The target was an ATP-binding protein from Ruegeria.

Target sequence: MRAVWPMDQKVTFQMLKAEIQLANTLSAVPGLLDQLDRTLAAMDVPDADAFQVKLALEELITNAINYGFDAGQTSQLEVALQRQNEDLICELRDHGRIFNPLDVVEPDVTLDVDHRKVGGLGVFFVRQVMDDVSYERAGNMNVMRLRKTLGREGE

Starting minibinder sequence: MTLARLYIIDGKYYLRVYAFDIKNPKSAREVYSGEITEDIAKKFNLPAGSTYLNEKDAKELLEILR

The two are predicted to dock like this:
Amino acid sequence: MRAVWPMDQKVTFQMLKAEIQLANTLSAVPGLLDQLDRTLAAMDVPDADAFQVKLALEELITNAINYGFDAGQTSQLEVALQRQNEDLICELRDHGRIFNPLDVVEPDVTLDVDHRKVGGLGVFFVRQVMDDVSYERAGNMNVMRLRKTLGREGE
Amino acid sequence: MTLARLYIIDGKYYLRVYAFDIKNPKSAREVYSGEITEDIAKKFNLPAGSTYLNEKDAKELLEILR
């Protein structure tokens, strides 16, 4: 059992907040994923949770890059991470065109999986591993917000 | 269920493949990461981005990638 020190919960400290920026190009994604590994570890996110969060963010980021901008358009995406006790809050922010990947029709992966190839904009995995997923267009900015309760192993 | 993610960077094709149980998506794990040929990407109809593969196509892809 992990001991809790008076006032020292912050000294066994997880990083509680982080912001990461990346260019709107697929070549920036590997570096973003490496940074997420370090950041989520510094936030004391369990390995299984961190992997699922990384995979979910990778999906959303690649969707935003592929569908939010014209060829040659340069911009920045922002990933904000915040740990609140046992909840991890993630926000992906971009200034691309209005695009909500949650509006994409999900395939029925439970019945005809062997007869159907699923690709493109689907966010099935994101919806399955995150406890809350929402989209908002705030002015000129797309905001995807994700929440995951940490420490629940896939059992 | 299998998720294939293809990145095309400077004319090179990089593939990451993740396997998971539909009934337990939290079991997801990486089962391949590496460079592939354009011919493989075309054979499995893998555009840049994410593709969810059925079990048959996933097995064939992973067998070729070894």

All structures and binding effects described here came from computation, and none was measured.

The first step combined two swaps in the binder's first strand, Tyr7Trp and Ile9Thr. Tyr7 had rested against target Leu26, Val29, Glu58 and Thr62 and hydrogen-bonded to Glu58, while Ile9 met target Ser27. Predicted binding went down, and the starting sequence remained the working design. The variant could not be placed reliably on the target. Losing the tyrosine hydroxyl and enlarging the ring may have spoiled the fit, but the swaps were not tested separately.

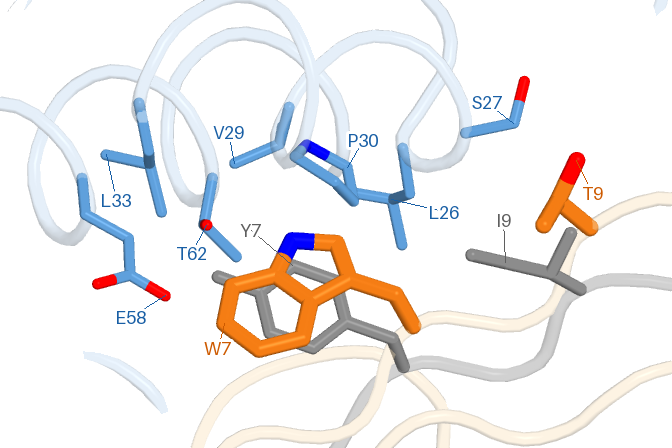
Tyr7Trp and Ile9Thr near target Leu26, Ser27, Val29, Glu58 and Thr62, with old side chains in gray, new ones in orange and target residues in blue. Here and below, any dashes link polar atoms that lie close in one sampled model; only those that persist from model to model count as bonds in the text.

Leu53Phe changed a binder loop residue that had no lasting contact with the target. With this swap, the binder was expected to hold the target about as strongly, so Leu53 stayed. The phenylalanine reached target His115 and the binder shifted, bringing its Ile9 to target Pro30 and its Arg16 to target Leu33. Arg16 also approached the like-charged target Lys54, possibly offsetting those additions.

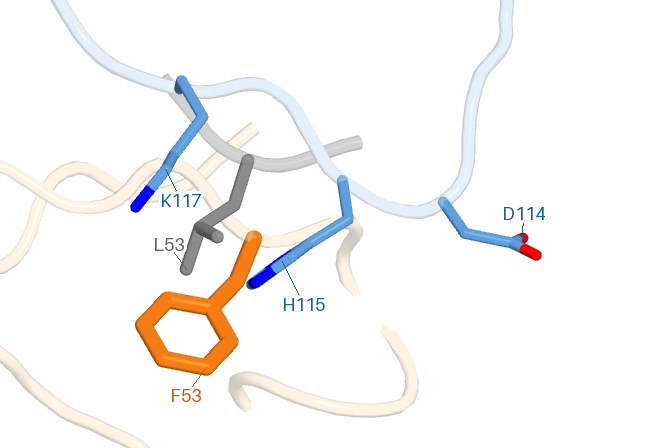
Leu53Phe with target Asp114, His115 and Lys117.

Arg29Lys, in the binder's third strand, replaced a residue that only grazed target Phe51. The variant was modelled as equivalent to the working design and was set aside. Lysine grazed Phe51 too, and exchanging one long, positive side chain for another probably mattered little at the edge of the interface.

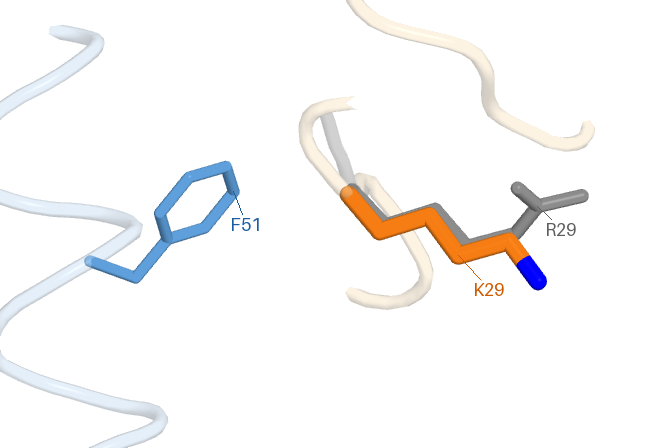
Arg29Lys beside target Phe51.

Tyr52Lys removed a binder loop ring that lay against target Phe125 and hydrogen-bonded to its backbone. For predicted binding, the swap was neutral, and it was not kept. Lysine only brushed target Val109, Asp112 and Arg116. The binder repositioned, however, and new contacts from its Leu3 to target Leu121 and its Glu30 to target Phe51 may have compensated.

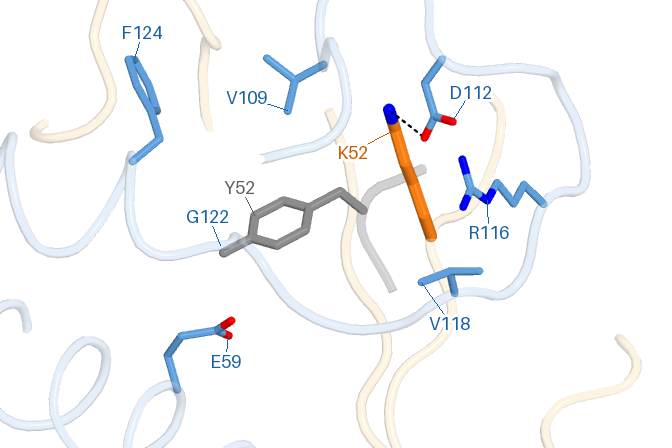
Tyr52Lys with target Val109, Asp112, Arg116 and Phe124.

The next step was Lys26Gln, at a binder loop position whose backbone hydrogen-bonded to target Gln52. Computed binding stayed put, as did the working design. Glutamine instead leaned on target Glu153 and bonded to its backbone, suggesting an even trade of one polar contact for another.

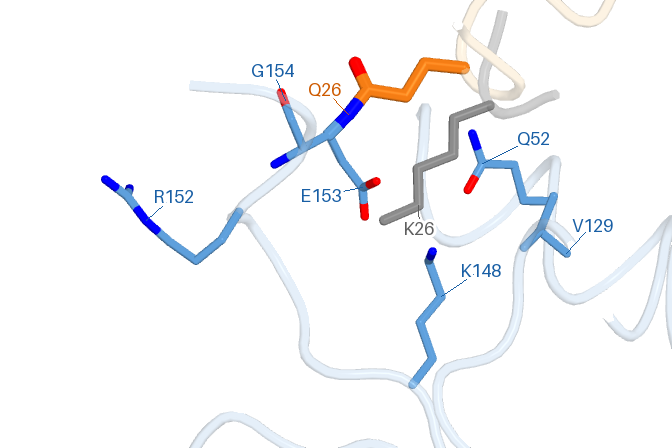
Lys26Gln with target Gln52, Lys148 and Glu153.

Lys26Ser was then paired with Thr51Ser, which altered a binder loop residue lacking any regular target partner. Edited this way, the binder was predicted to bind just as strongly, and neither swap was retained. Ser26 only skimmed target Gln52 and Arg152, and Ser51 found no partner, while binder Tyr52 gained contact with target Leu121. As with glutamine, the result suggested that lysine was dispensable at position 26.

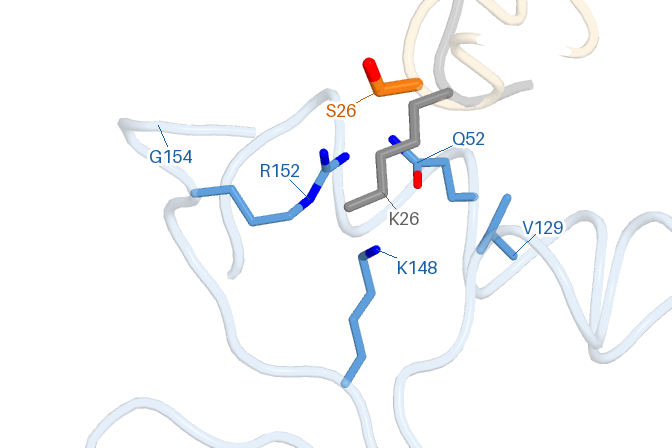
Lys26Ser with target Gln52, Lys148 and Arg152.

Ile22Val shortened a binder loop side chain that sat against target Phe124. The variant behaved in the model much like the working design, which kept its isoleucine. Valine still reached Phe124, so the missing carbon apparently contributed little.

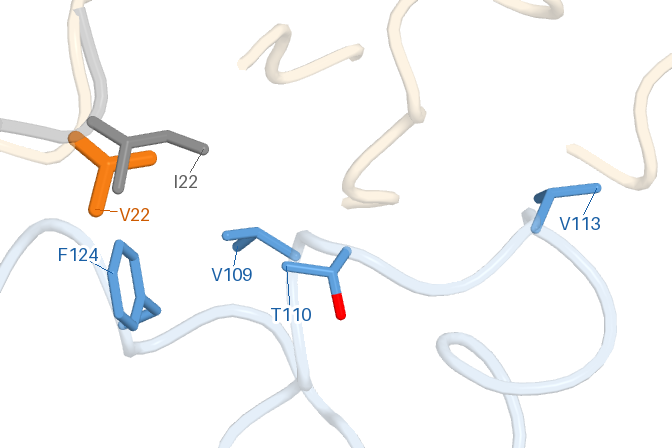
Ile22Val with target Val109 and Phe124.

Ser50Asn and Leu53Thr were made together in the binder. Ser50 had hydrogen-bonded to target Glu59, whereas Leu53 had no settled partner. The pair was computed to be neutral for binding and was dropped. Asn50 lost the hydrogen bond, but Thr53 met target Leu121, and the binder moved so that its Met1 reached Leu121 as well. Gains and losses may have cancelled.

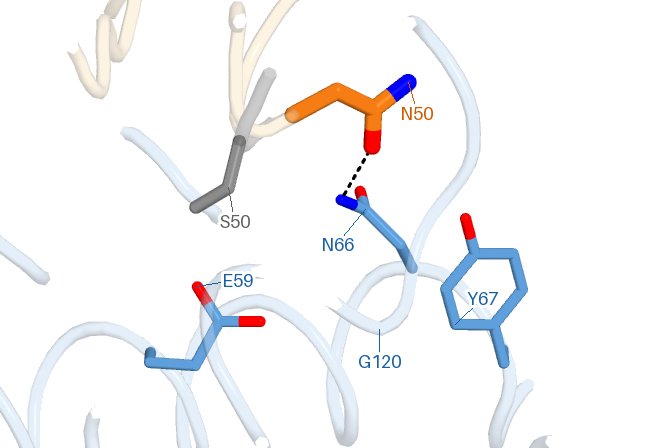
Ser50Asn with target Glu59, Asn66 and Tyr67.

Thr51Tyr put a large ring at a binder position that had made no consistent contact. Predicted binding held level, and Thr51 remained. The tyrosine lay against target Arg116, and binder Tyr52 bonded to the backbone of target Leu121. The contacts did not explain why these additions brought no benefit.

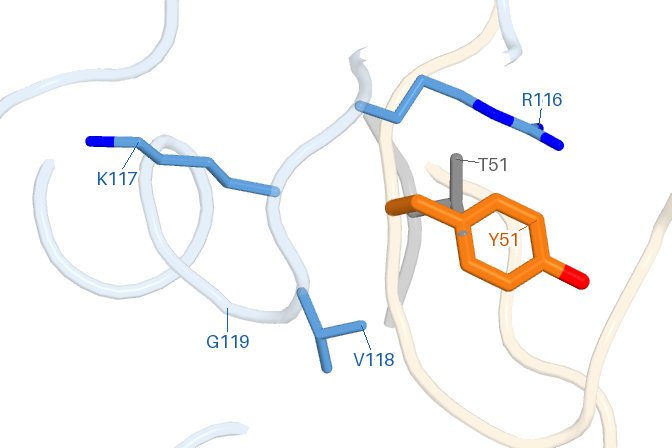
Thr51Tyr with target Arg116, Lys117 and Val118.

The following step combined Leu3Ile, in the binder's first strand, with Pro47Lys, in a loop. Leu3 had lightly touched target Leu55 and Glu59, and Pro47 had no regular partner. With both swaps, the binder was expected to bind more strongly, and this became the working design. Neither new residue engaged the target steadily. Instead the binder resettled, with its Met1 against target Leu121, Tyr7 against target Pro30 and Pro25 against target Phe124. The benefit was probably indirect and could not be assigned to either swap.

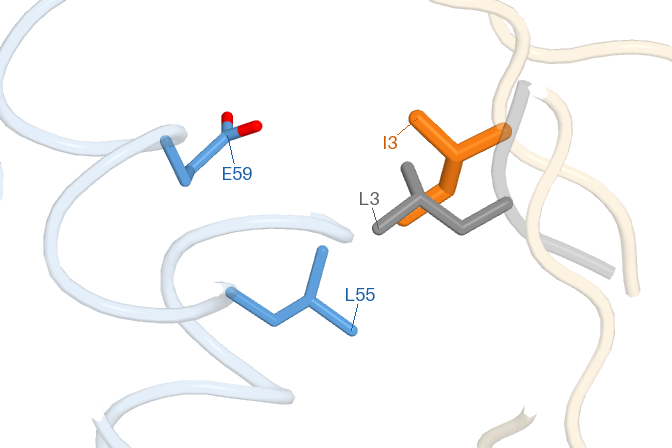
Leu3Ile with target Leu55 and Glu59.

Thr2Val changed a residue in the binder's first strand that did not engage the target. The variant was predicted to match the working design and was not carried forward. Valine, similar in shape but nonpolar, also stayed out of the interface, which probably accounted for the lack of effect.

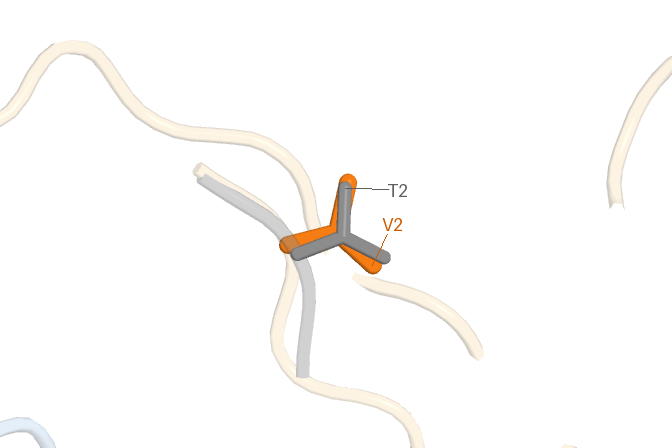
Thr2Val, with no target residue close enough to be drawn.

Leu53Pro replaced a binder residue that, in the working design, now brushed target Val113. For modelled binding, the swap was beneficial, and it joined the working design. Proline made no lasting target contact, so direct interactions did not explain the gain. Its ring restricts the backbone and may have steadied the loop carrying binder Ser50 and Tyr52.

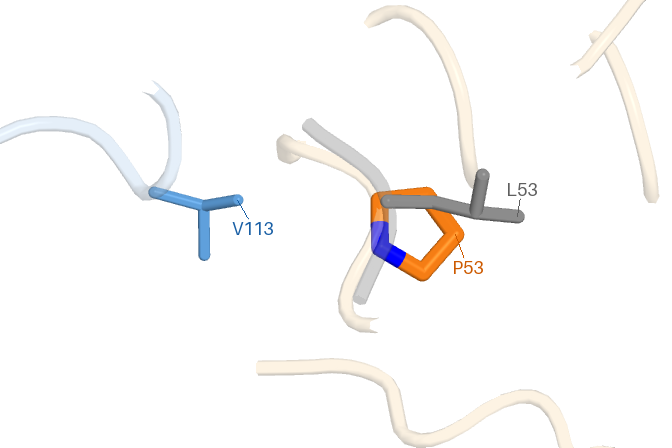
Leu53Pro near target Val113.

Gly49Phe added a bulky side chain where the binder loop passed lightly by target Leu26, Thr62 and Asn66. Predicted binding fell sharply, and the glycine was kept. Phenylalanine pressed against Asn66, and the backbone hydrogen bond from binder Ala48 to that residue disappeared. The loop probably needed glycine's small size or backbone freedom to lie so close to the target helix.

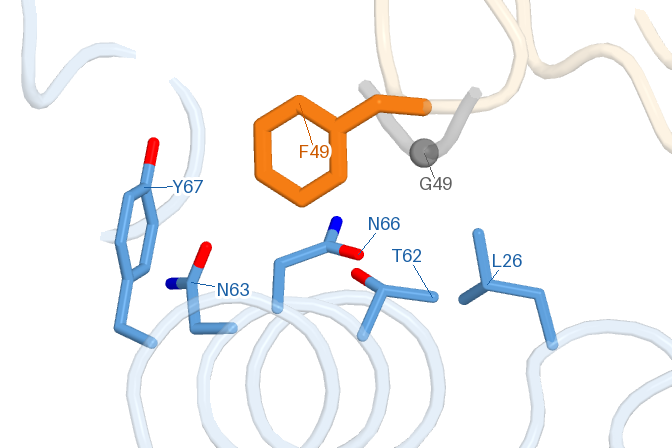
Gly49Phe with target Leu26, Thr62 and Asn66.

Tyr52Trp enlarged a binder ring that by then hydrogen-bonded to target Glu59 and rested on target Gly119, Leu121 and Gly122. So edited, the binder was expected to bind less strongly, and the swap was discarded. Tryptophan kept Leu121 and Gly122 but lost Gly119 and the bond to Glu59. The larger ring may have fitted this glycine-rich stretch poorly while offering no replacement hydrogen bond.

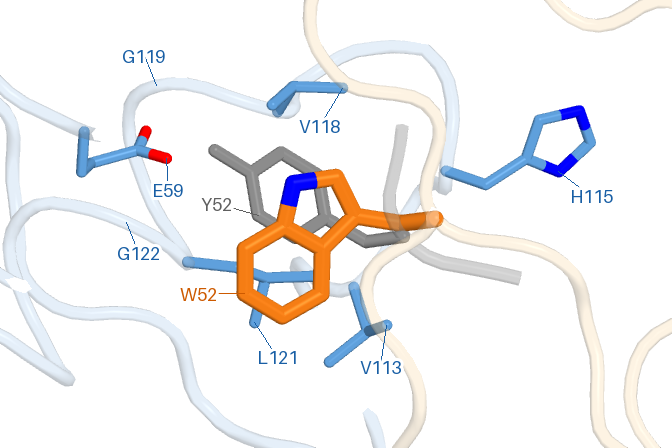
Tyr52Trp with target Glu59, Gly119, Leu121 and Gly122.

Arg5Lys was next combined with Pro53Leu. Binder Arg5, in the first strand, had formed salt bridges with target Glu58 and Glu59 and bonded to the backbone of target Leu55; Pro53 had no steady partner. The variant was computed to be on a par with the working design, which was left unchanged. Lys5 kept only the Glu59 salt bridge and added a hydrogen bond to target Thr62, while Leu53 remained unengaged. Because the pair undid the favorable proline swap, lysine may have made up the difference, although it was never tried alone.

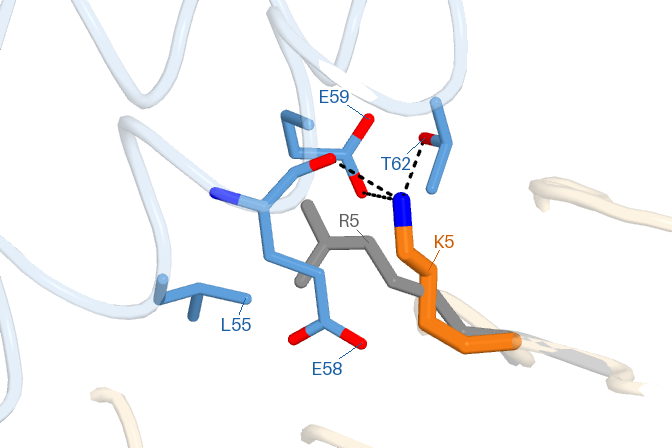
Arg5Lys with target Leu55, Glu58, Glu59 and Thr62.

Pro53Arg placed a long, charged side chain at the same unengaged binder position. The swap was strongly detrimental to predicted binding, and proline stayed. Arginine found no stable partner, and the binder lost its contacts from Tyr7 to target Leu26, Ala48 to target Asn66 and Ser50 to target Glu59. Since uncharged residues had been tolerated here, positive charge near target Arg116 may have unsettled the loop, beyond any cost of removing proline.

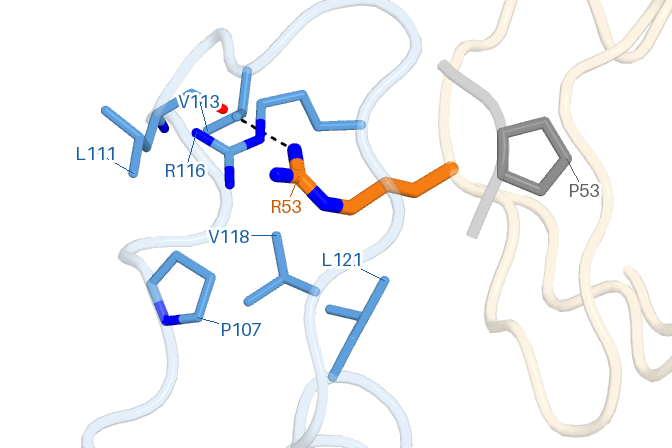
Pro53Arg with target Val113, Arg116, Val118 and Leu121.

Tyr52Glu exchanged the binder ring that contacted target Glu59, Gly119, Leu121 and Gly122 for an acid. Modelled binding was about unchanged, and tyrosine was retained. Glutamate stayed against Gly119 and Leu121 and hydrogen-bonded to the backbone of target Gly120 and Leu121. These bonds may have offset the loss of the Glu59 bond and of contacts from binder Phe20 to target Phe125 and binder Ala48 to target Asn66.

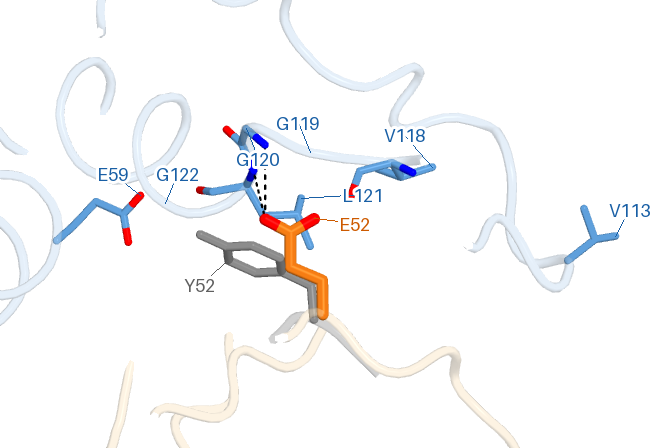
Tyr52Glu with target Glu59, Gly119, Gly120 and Leu121.

Ile22Gln introduced a polar group where the binder rested on target Val109 and Phe124. With glutamine there, the binder was predicted to bind about as strongly, and the swap was not adopted. The new side chain only grazed Phe124. Together with the valine result, this suggested that position 22 supplied little of the grip.

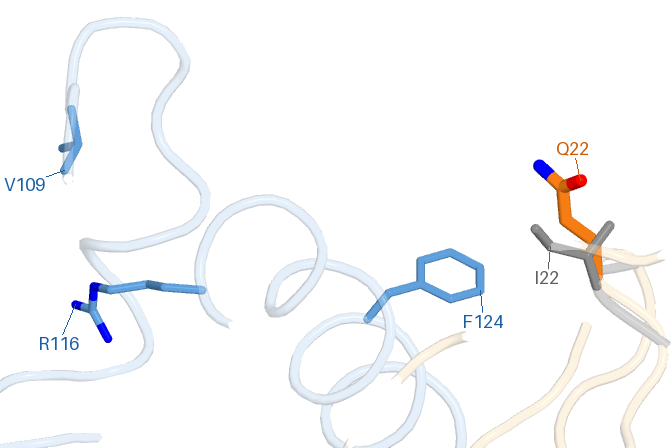
Ile22Gln with target Val109, Arg116 and Phe124.

Arg5Asn removed the binder's salt bridges to target Glu58 and Glu59 and its hydrogen bond to the backbone of target Leu55. The variant was modelled as an improved binder and became the working design. Asparagine hydrogen-bonded to both glutamates. Binder Ile3 gained contact with Glu59 and binder Arg16 with target Leu33, although Arg16 also neared the like-charged target Lys54. A shorter side chain may have let the strand sit closer while still pairing with the acids, which would also fit the possible benefit of the slimmer lysine.

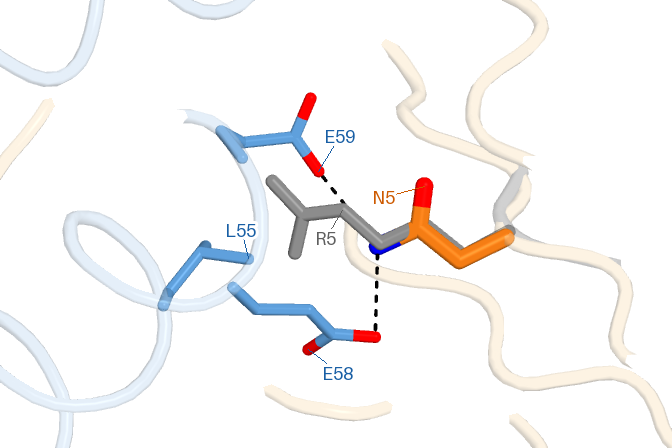
Arg5Asn with target Leu55, Glu58 and Glu59.

The best design overall carried Leu3Ile, Arg5Asn, Pro47Lys and Leu53Pro. It was predicted to bind far better than the starting design, and its interface was modelled with confidence.

Final sequence: MTIANLYIIDGKYYLRVYAFDIKNPKSAREVYSGEITEDIAKKFNLKAGSTYPNEKDAKELLEILR

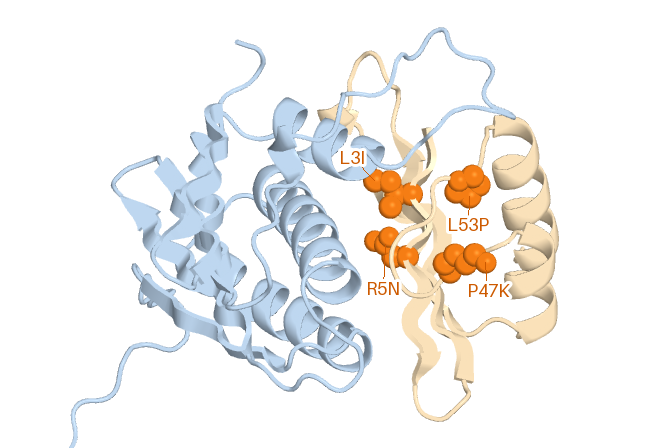
The final complex, with the target in pale blue, the binder in pale orange and the side chains that differ from the start as orange spheres.

Taken together, the predictions favored hydrogen-bonding partners around target Glu58 and Glu59. Binder Asn5 reached both, Tyr7 and Tyr18 bonded to Glu58, and Ser50 and Tyr52 bonded to Glu59. At position 5, a short neutral amide was preferred to arginine despite the acidic surroundings. Aromatic binder residues covered the neighboring nonpolar surfaces: Tyr7 lay on target Leu26, Val29 and Pro30, Tyr18 on target Phe51 and Leu55, and Phe20 on target Leu121, Phe124 and Phe125. Tyr18 and Phe20 were never varied, so their importance was inferred from the structures alone.

In the binder loop running from Ala48 to position 53, the predictions favored glycine at 49, proline at 53, and a residue at 52 able to hydrogen-bond to the target, as tyrosine and glutamate did. Binder positions 2, 22, 26, 29 and 51 accepted the swaps tried without clear gain, and added contacts alone were a poor guide to predicted binding. The changes to avoid were phenylalanine at 49 and arginine at 53 above all, followed by tryptophan at 52 and the pairing of Tyr7Trp with Ile9Thr.